A phenylalanine, set in a loop just past a run of arginine, lysine and methionine, marks one end of the binding site. The target is the tRNA-binding domain of methionine–tRNA ligase from Chromohalobacter salexigens, and the binder is a helical, 79-residue minibinder. All structures and binding outcomes here are predictions, with no measurements behind them.

Target sequence: DFAKLDLRIVRIAKAEYVEGAKKLLKLTLDLGGETRTVFSGIRAVYAPEALEGRLTVMVANLAPRKMRFGVSEGMVLAAGDKEGGIYLLSPDNGAEPGQRVS

Starting binder and initial lead: SRAAREAIFDFIDRVLRAPGGEEAKEIARELARRLRAGEDLSPLETLNYVAFISTLALADPVEEIQQSDVTRIFALLMQ

Modelled complex:
């Protein structure tokens, strides 16, 4: 049931390393009037400076989860391959933060 | 679906068999227990578990878990 998951175009407003969580980056996501914090296991492939300003896709209606390094408020989608490659999804030109994927 | 269920149990198994990741294992055992008990978890509830397990496993790192495992399960749940 696709309608029950909320997929949004978001901008990565900030990306930071997470002390003590060596596979994670902390991402501050702009949804076009609100922000979310998520933790994503893309640190091995993406440096924070390469991510900031980029658009990507998030699942925006997951329950918040309290962890030792902060509260996670969603997840970003990433494809992978068998060699350990990790690839964020990027929308075409013209997409804006807050747009729904439906 | 049968494919999503198989992928979820494979993911759980990889978490449970790996050294480390004790917080992730606790949640993975809970998800396994609920699924084996025949509970009818929605796709959203299932994804909440998988995302939580994945983030915990990646933080403490469980070497066999990648961020893309979550997206694969997501795709299967949406079929």
């Amino acid at each position: 049931d696709f309608a029950k998951l909320d997929l949004r175009i978001v901008r990565i407003a900030k990306a930071e390393y997470v002390e003590g969580a060596k596979k994670l980056l902390k991402l501050t996501l702009d949804l076009g009037g609100e922000t979310r914090t998520v933790f994503s296991g893309i640190r091995a492939v993406y440096a924070p400076e390469a991510l900031e300003g980029r658009l990507t896709v998030m699942v925006a209606n997951l329950a918040p989860r309290k962890m030792r390094f902060g509260v996670s408020e969603g997840m970003v989608l990433a494809a992978g391959d068998k060699e350990g490659g990790i690839y964020l999804l990027s929308p075409d030109n013209g997409a804006e933060p807050g747009q729904r994927v439906s | 679906s049968r494919a999503a269920r198989e992928a979820i149990f494979d993911f759980i198994d990889r978490v449970l068999r790996a050294p480390g990741g004790e917080e992730a294992k606790e949640i993975a055992r809970e998800l396994a227990r609920r699924l084996r008990a025949g509970e009818d978890l929605s796709p959203l509830e299932t994804l909440n578990y998988v995302a939580f397990i994945s983030t915990l496993a990646l933080a403490d790192p469980v070497e066999e878990i990648q961020q893309s495992d979550v997206t694969r399960i997501f795709a299967l749940l949406m079929q």

## Step 1: L44F

L44F, in binder helix 3, is predicted to diminish binding. The ring keeps leucine's contacts with target Leu5 and Asn61 and adds Leu62, but binder Leu47 loses target Val59, and binder Asn48 loses target Leu62. The extra bulk may displace its neighbours, and Leu44 stays.

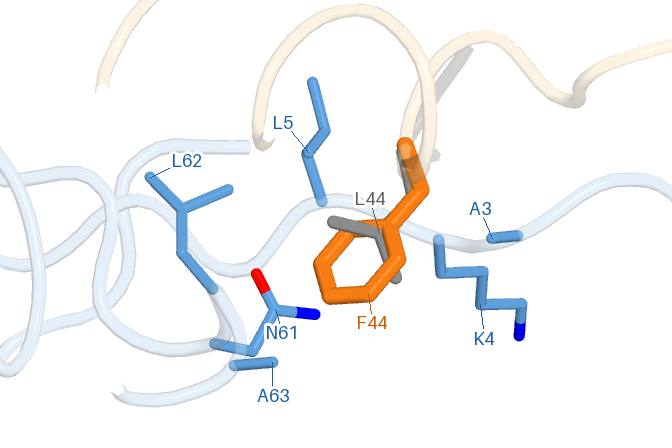
L44F, with the old side chain gray, the new one orange, and target residues including Leu5, Asn61 and Leu62 blue. Only one of the repeated predictions is pictured each time, with dashes for its possible hydrogen bonds; a bond that most other predictions lack is treated as absent in the text.

## Step 2: F74A

With F74A in helix 4, predicted affinity increases. Phenylalanine lies against target Leu5, Leu7 and Leu77, whereas alanine only grazes Leu5, and binder Leu44 also loses target Leu5. These losses do not explain the gain. Ala74 enters the current lead.

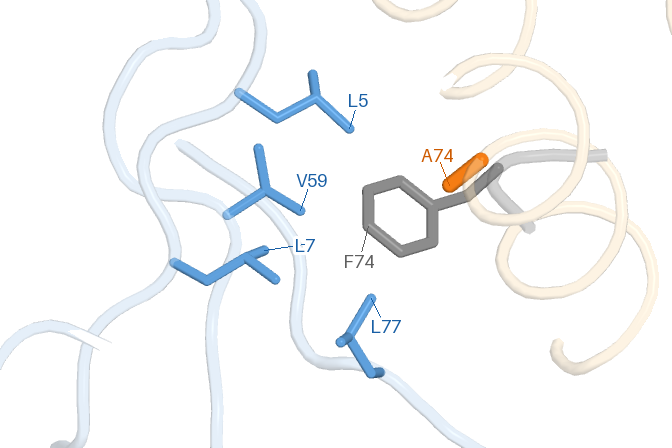
F74A beside target Leu5, Leu7, Val59 and Leu77.

## Step 3: F52R

The helix 3 replacement F52R is predicted to bind more weakly. Phenylalanine rests on target Arg65 and Met67, while arginine keeps only Arg65. Binder Thr55 also loses target Leu24 and Phe69. Reduced nonpolar packing and a positive charge beside target Arg65 are plausible causes. Phe52 stays.

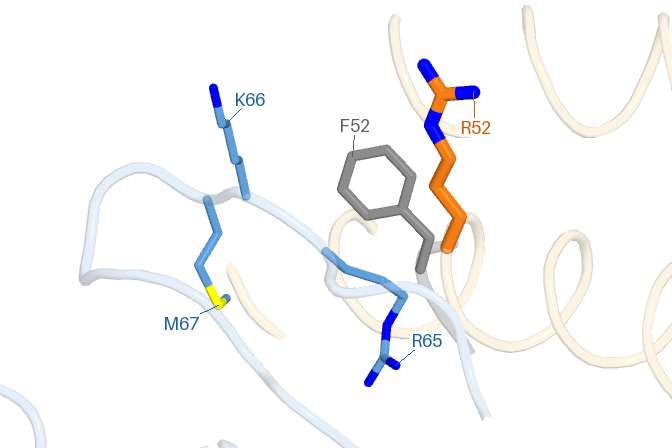
F52R beside target Arg65, Lys66 and Met67.

## Step 4: F52Y and A59R

Pairing F52Y with A59R in helix 3 makes the modelled interaction much weaker. Both positions keep their partners, but binder Arg59 brings a like charge close to target Arg68, and binder Thr55 loses target Leu24. Repulsion or crowding may contribute, though the tyrosine's effect cannot be separated. Neither is kept.

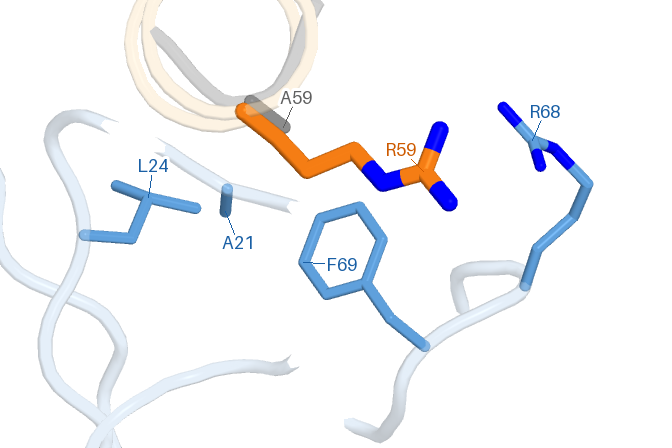
A59R among target Ala21, Leu24, Arg68 and Phe69.

## Step 5: F52Q

F52Q leaves predicted binding about the same. Glutamine reaches both target Arg65 and Met67, as phenylalanine does, suggesting that an aromatic ring is not essential. Binder Asn48 trades a hydrogen bond to the target's Ala63 backbone for one to Arg65. The current lead retains Phe52.

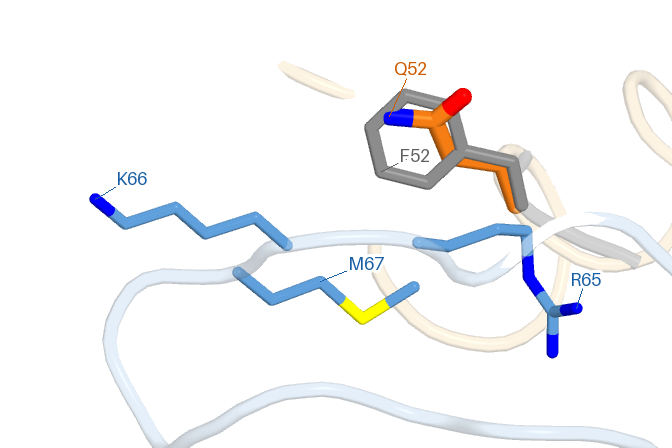
F52Q alongside target Arg65, Lys66 and Met67.

## Step 6: P43D and A59I

With P43D and A59I, at opposite ends of helix 3, predicted affinity decreases sharply. Aspartate brushes target Asp1, where proline has no steady partner. Isoleucine keeps target Leu24 and Phe69 but exchanges Ala21 for Met67, while binder Phe52 loses that methionine and binder Thr55 loses target Leu24. The branched side chain may crowd the helix, although neither replacement is isolated. Both are dropped.

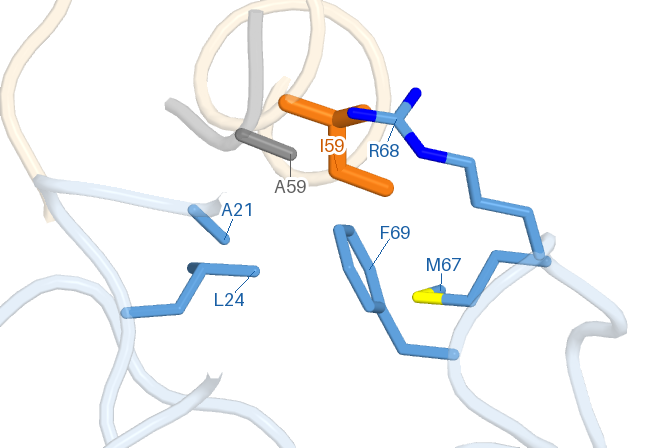
A59I among target Ala21, Leu24, Met67 and Phe69.

## Step 7: L44Q and Y49W

Together, L44Q and Y49W in helix 3 are predicted to boost binding. Leucine's packing against target Asn61 gives way to glutamine's light contacts with Ala3, Lys4, Leu5, Asn61 and Leu62. Tryptophan, like tyrosine, only skims target Arg65, but binder Asn48 gains a hydrogen bond to that arginine. This bond may help, though the credit belongs to the pair. Both join the current lead.

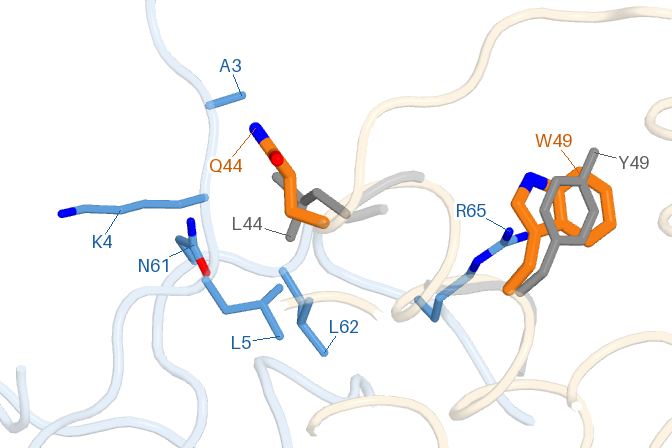
L44Q and Y49W with target Lys4, Leu5, Asn61, Leu62 and Arg65.

## Step 8: F52L and V70L

Predicted binding is much weaker with F52L in helix 3 and V70L in helix 4. Binder position 52 still meets target Arg65 and Met67, and binder position 70 still meets target Met75. Other packing even increases, so the contacts explain neither the decline nor which replacement causes it. Both are set aside.

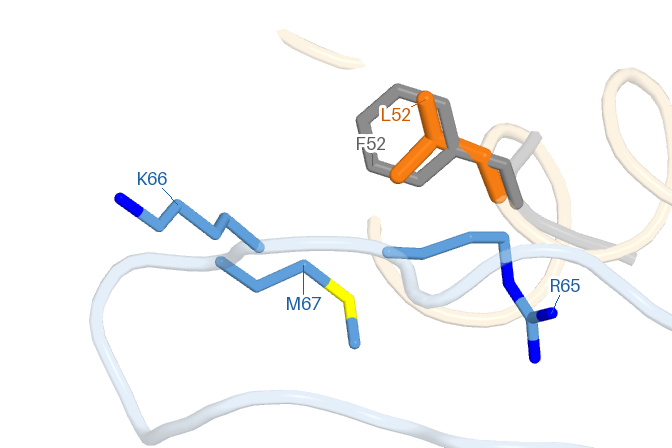
F52L next to target Arg65, Lys66 and Met67.

## Step 9: T55D

T55D in helix 3 is predicted to diminish binding. Threonine nestles against target Leu24, Met67 and Phe69. Aspartate keeps only Met67 and forms a salt bridge with target Arg65, which apparently cannot repay the lost packing and the cost of placing a charge by a nonpolar patch. Thr55 stays.

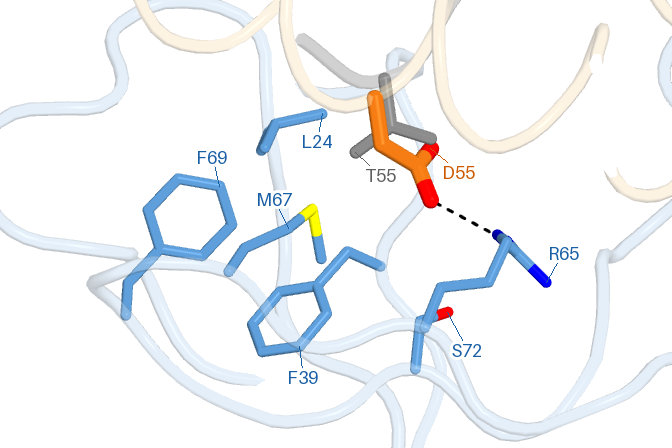
T55D among target Leu24, Arg65, Met67 and Phe69.

## Step 10: P61G

With P61G, in the loop after helix 3, the modelled interaction gets stronger. Proline leans on target Lys23, while glycine only grazes Lys22 and Lys23. However, binder Leu58 and Ala59 gain backbone-to-backbone hydrogen bonds with target Lys23 and Lys22, respectively, and binder Asp60 gains a salt bridge to target Arg68. Glycine's backbone freedom probably lets the helix end settle against the target loop. Gly61 is carried forward.

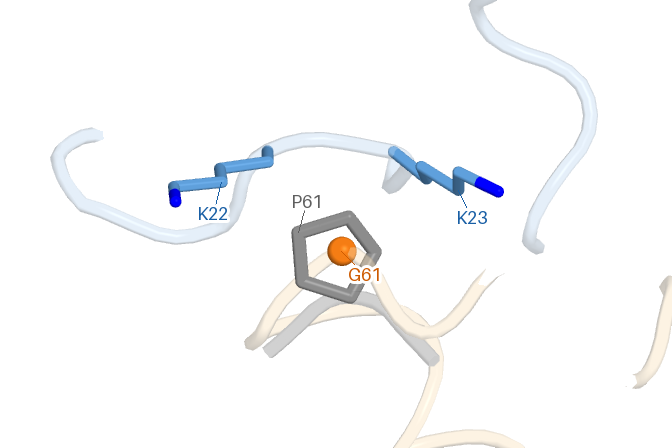
P61G beside target Lys22 and Lys23.

## Step 11: P43A

P43A, early in helix 3, leaves predicted affinity essentially unchanged. Alanine touches target Lys4 just as proline now does, so the ring seems unnecessary for that contact. The current lead keeps Pro43.

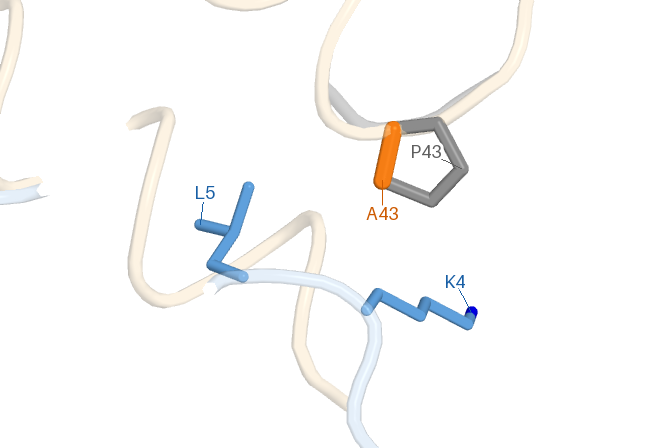
P43A near target Lys4 and Leu5.

## Step 12: A59E

The A59E variant is predicted to bind more weakly. Glutamate retains target Ala21, Leu24 and Phe69 and hydrogen-bonds to the backbone of Lys22 and Lys23. Yet the backbone-to-backbone bonds from binder positions 58 and 59 disappear, and binder Thr55 loses target Phe69. A need for a small residue here would also fit the arginine and isoleucine variants. Ala59 stays.

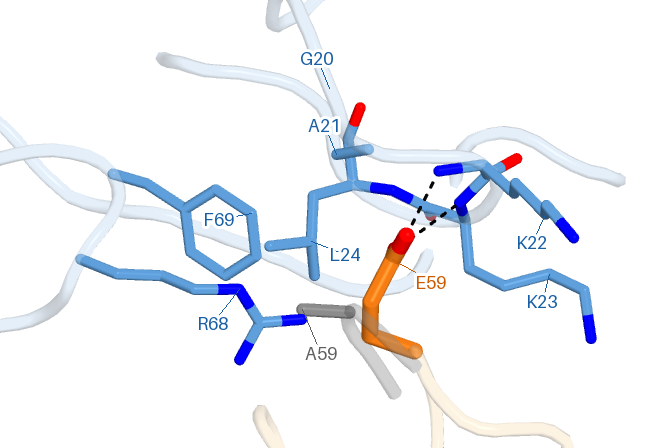
A59E among target Ala21, Lys22, Lys23, Leu24 and Phe69.

## Step 13: P43L

With P43L, predicted binding holds about level. The side chain's contact shifts from target Lys4 to Leu5, while binder Met78 loses target Leu7. Extra nonpolar bulk seems to bring no net benefit, and Pro43 remains.

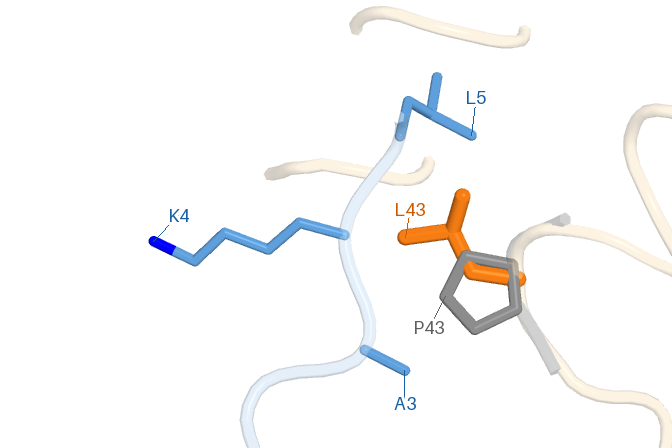
P43L near target Ala3, Lys4 and Leu5.

## Step 14: Q44Y and D60E

Combining Q44Y and D60E in helix 3 is predicted to diminish binding greatly. Tyrosine replaces glutamine's light touches with firmer contact at target Asn61 and Leu62 and a hydrogen bond to the Ala63 backbone. Glutamate preserves the salt bridge to target Arg68. Elsewhere, binder Asn48 stops packing against target Arg65, and binder Glu63 loses its salt bridge to target Lys23. An aromatic ring may disturb its neighbours, as with L44F, but D60E could also contribute. Neither is kept.

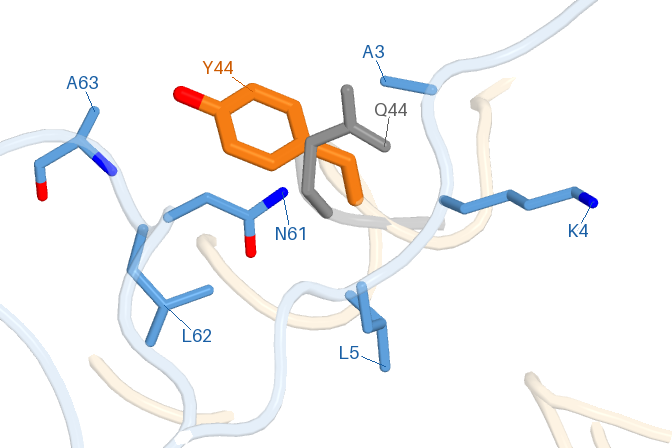
Q44Y beside target Leu5, Asn61, Leu62 and Ala63.

## Step 15: L58F

L58F, late in helix 3, leaves the modelled interaction about as strong. Phenylalanine preserves the packing and backbone bond with target Lys23 and adds Leu24 and Gly41. Binder Ala59 and Gln67, respectively, stop packing against those two residues, so the ring may mostly redistribute contacts. Leu58 stays.

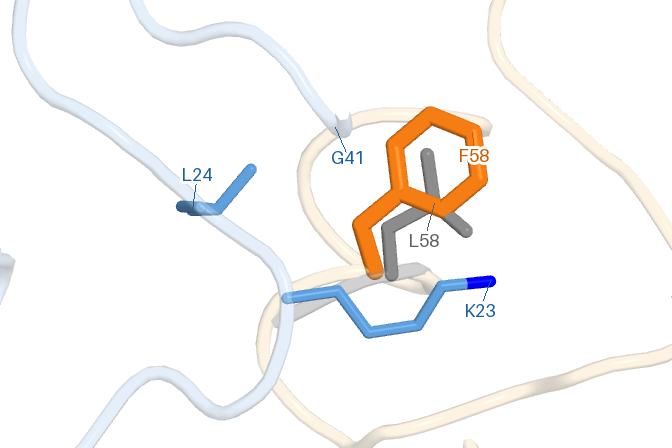
L58F with target Lys23, Leu24 and Gly41.

## Step 16: V62T

The loop replacement V62T makes little difference to predicted affinity. Both residues hydrogen-bond to target Lys23 through their backbone, which probably explains why a similarly shaped side chain is tolerated. Val62 stays.

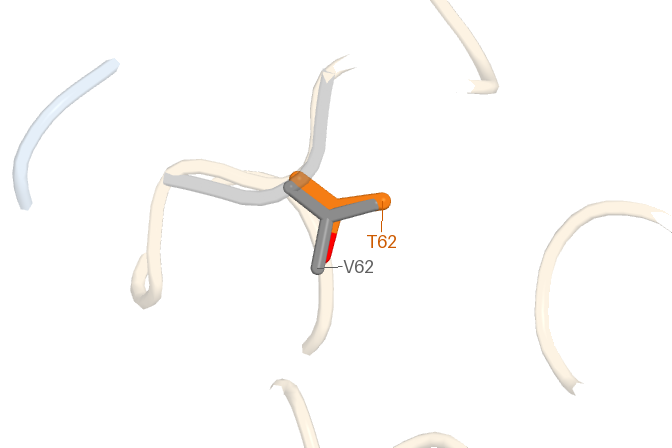
V62T, with no target residue near enough to be drawn.

## The resulting design

The best design in the series carries L44Q, Y49W, P61G and F74A, and is predicted to bind much more tightly than the start. Its interface is modelled with confidence.

Final sequence: SRAAREAIFDFIDRVLRAPGGEEAKEIARELARRLRAGEDLSPQETLNWVAFISTLALADGVEEIQQSDVTRIAALLMQ

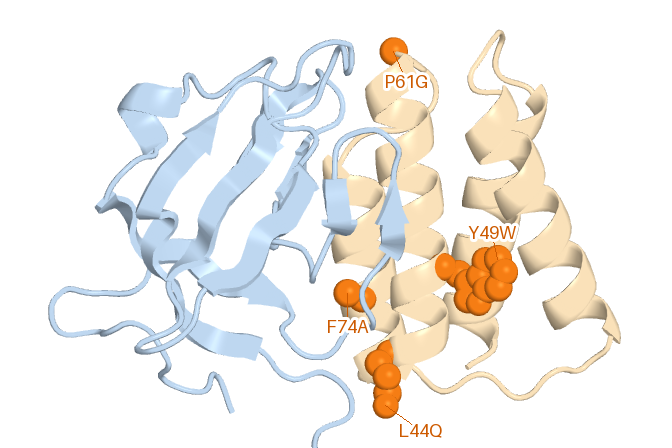
The whole final complex, with the target pale blue, the binder pale orange and side chains that differ from the start as orange spheres.

## What this target wants

The predictions favor nonpolar packing bordered by hydrogen bonds and salt bridges. On binder helix 3, Leu47 covers target Leu5, Val59, Leu62 and Met75, while binder Asn48 bonds to target Ala63 and Arg65. On helix 4, binder Gln67 and Thr71 bond to the target backbone at Gly41 and Ala78, and binder Val70 and Met78 add hydrophobic contact. None of these positions is varied alone, so their roles are read from the model.

Facing the target's Leu24, Met67 and Phe69 patch, the favored binder residues are an uncharged Thr55 and a small Ala59, with phenylalanine or glutamine at 52. Binder Gly61 appears to allow backbone pairing with target Lys22 and Lys23, while binder Glu23, Asp60 and Glu63 complement the nearby positive charges. The predictions also prefer alanine to phenylalanine at binder position 74, and favor Gln44 together with Trp49. Binder positions 43, 58 and 62 tolerate the single replacements tried.

In the binder, the predictions argue against aromatic rings at 44, arginine at 52, aspartate at 55, larger residues at 59, and leucines at 52 and 70 together. On this surface, additional side-chain contacts do not by themselves mean stronger predicted binding.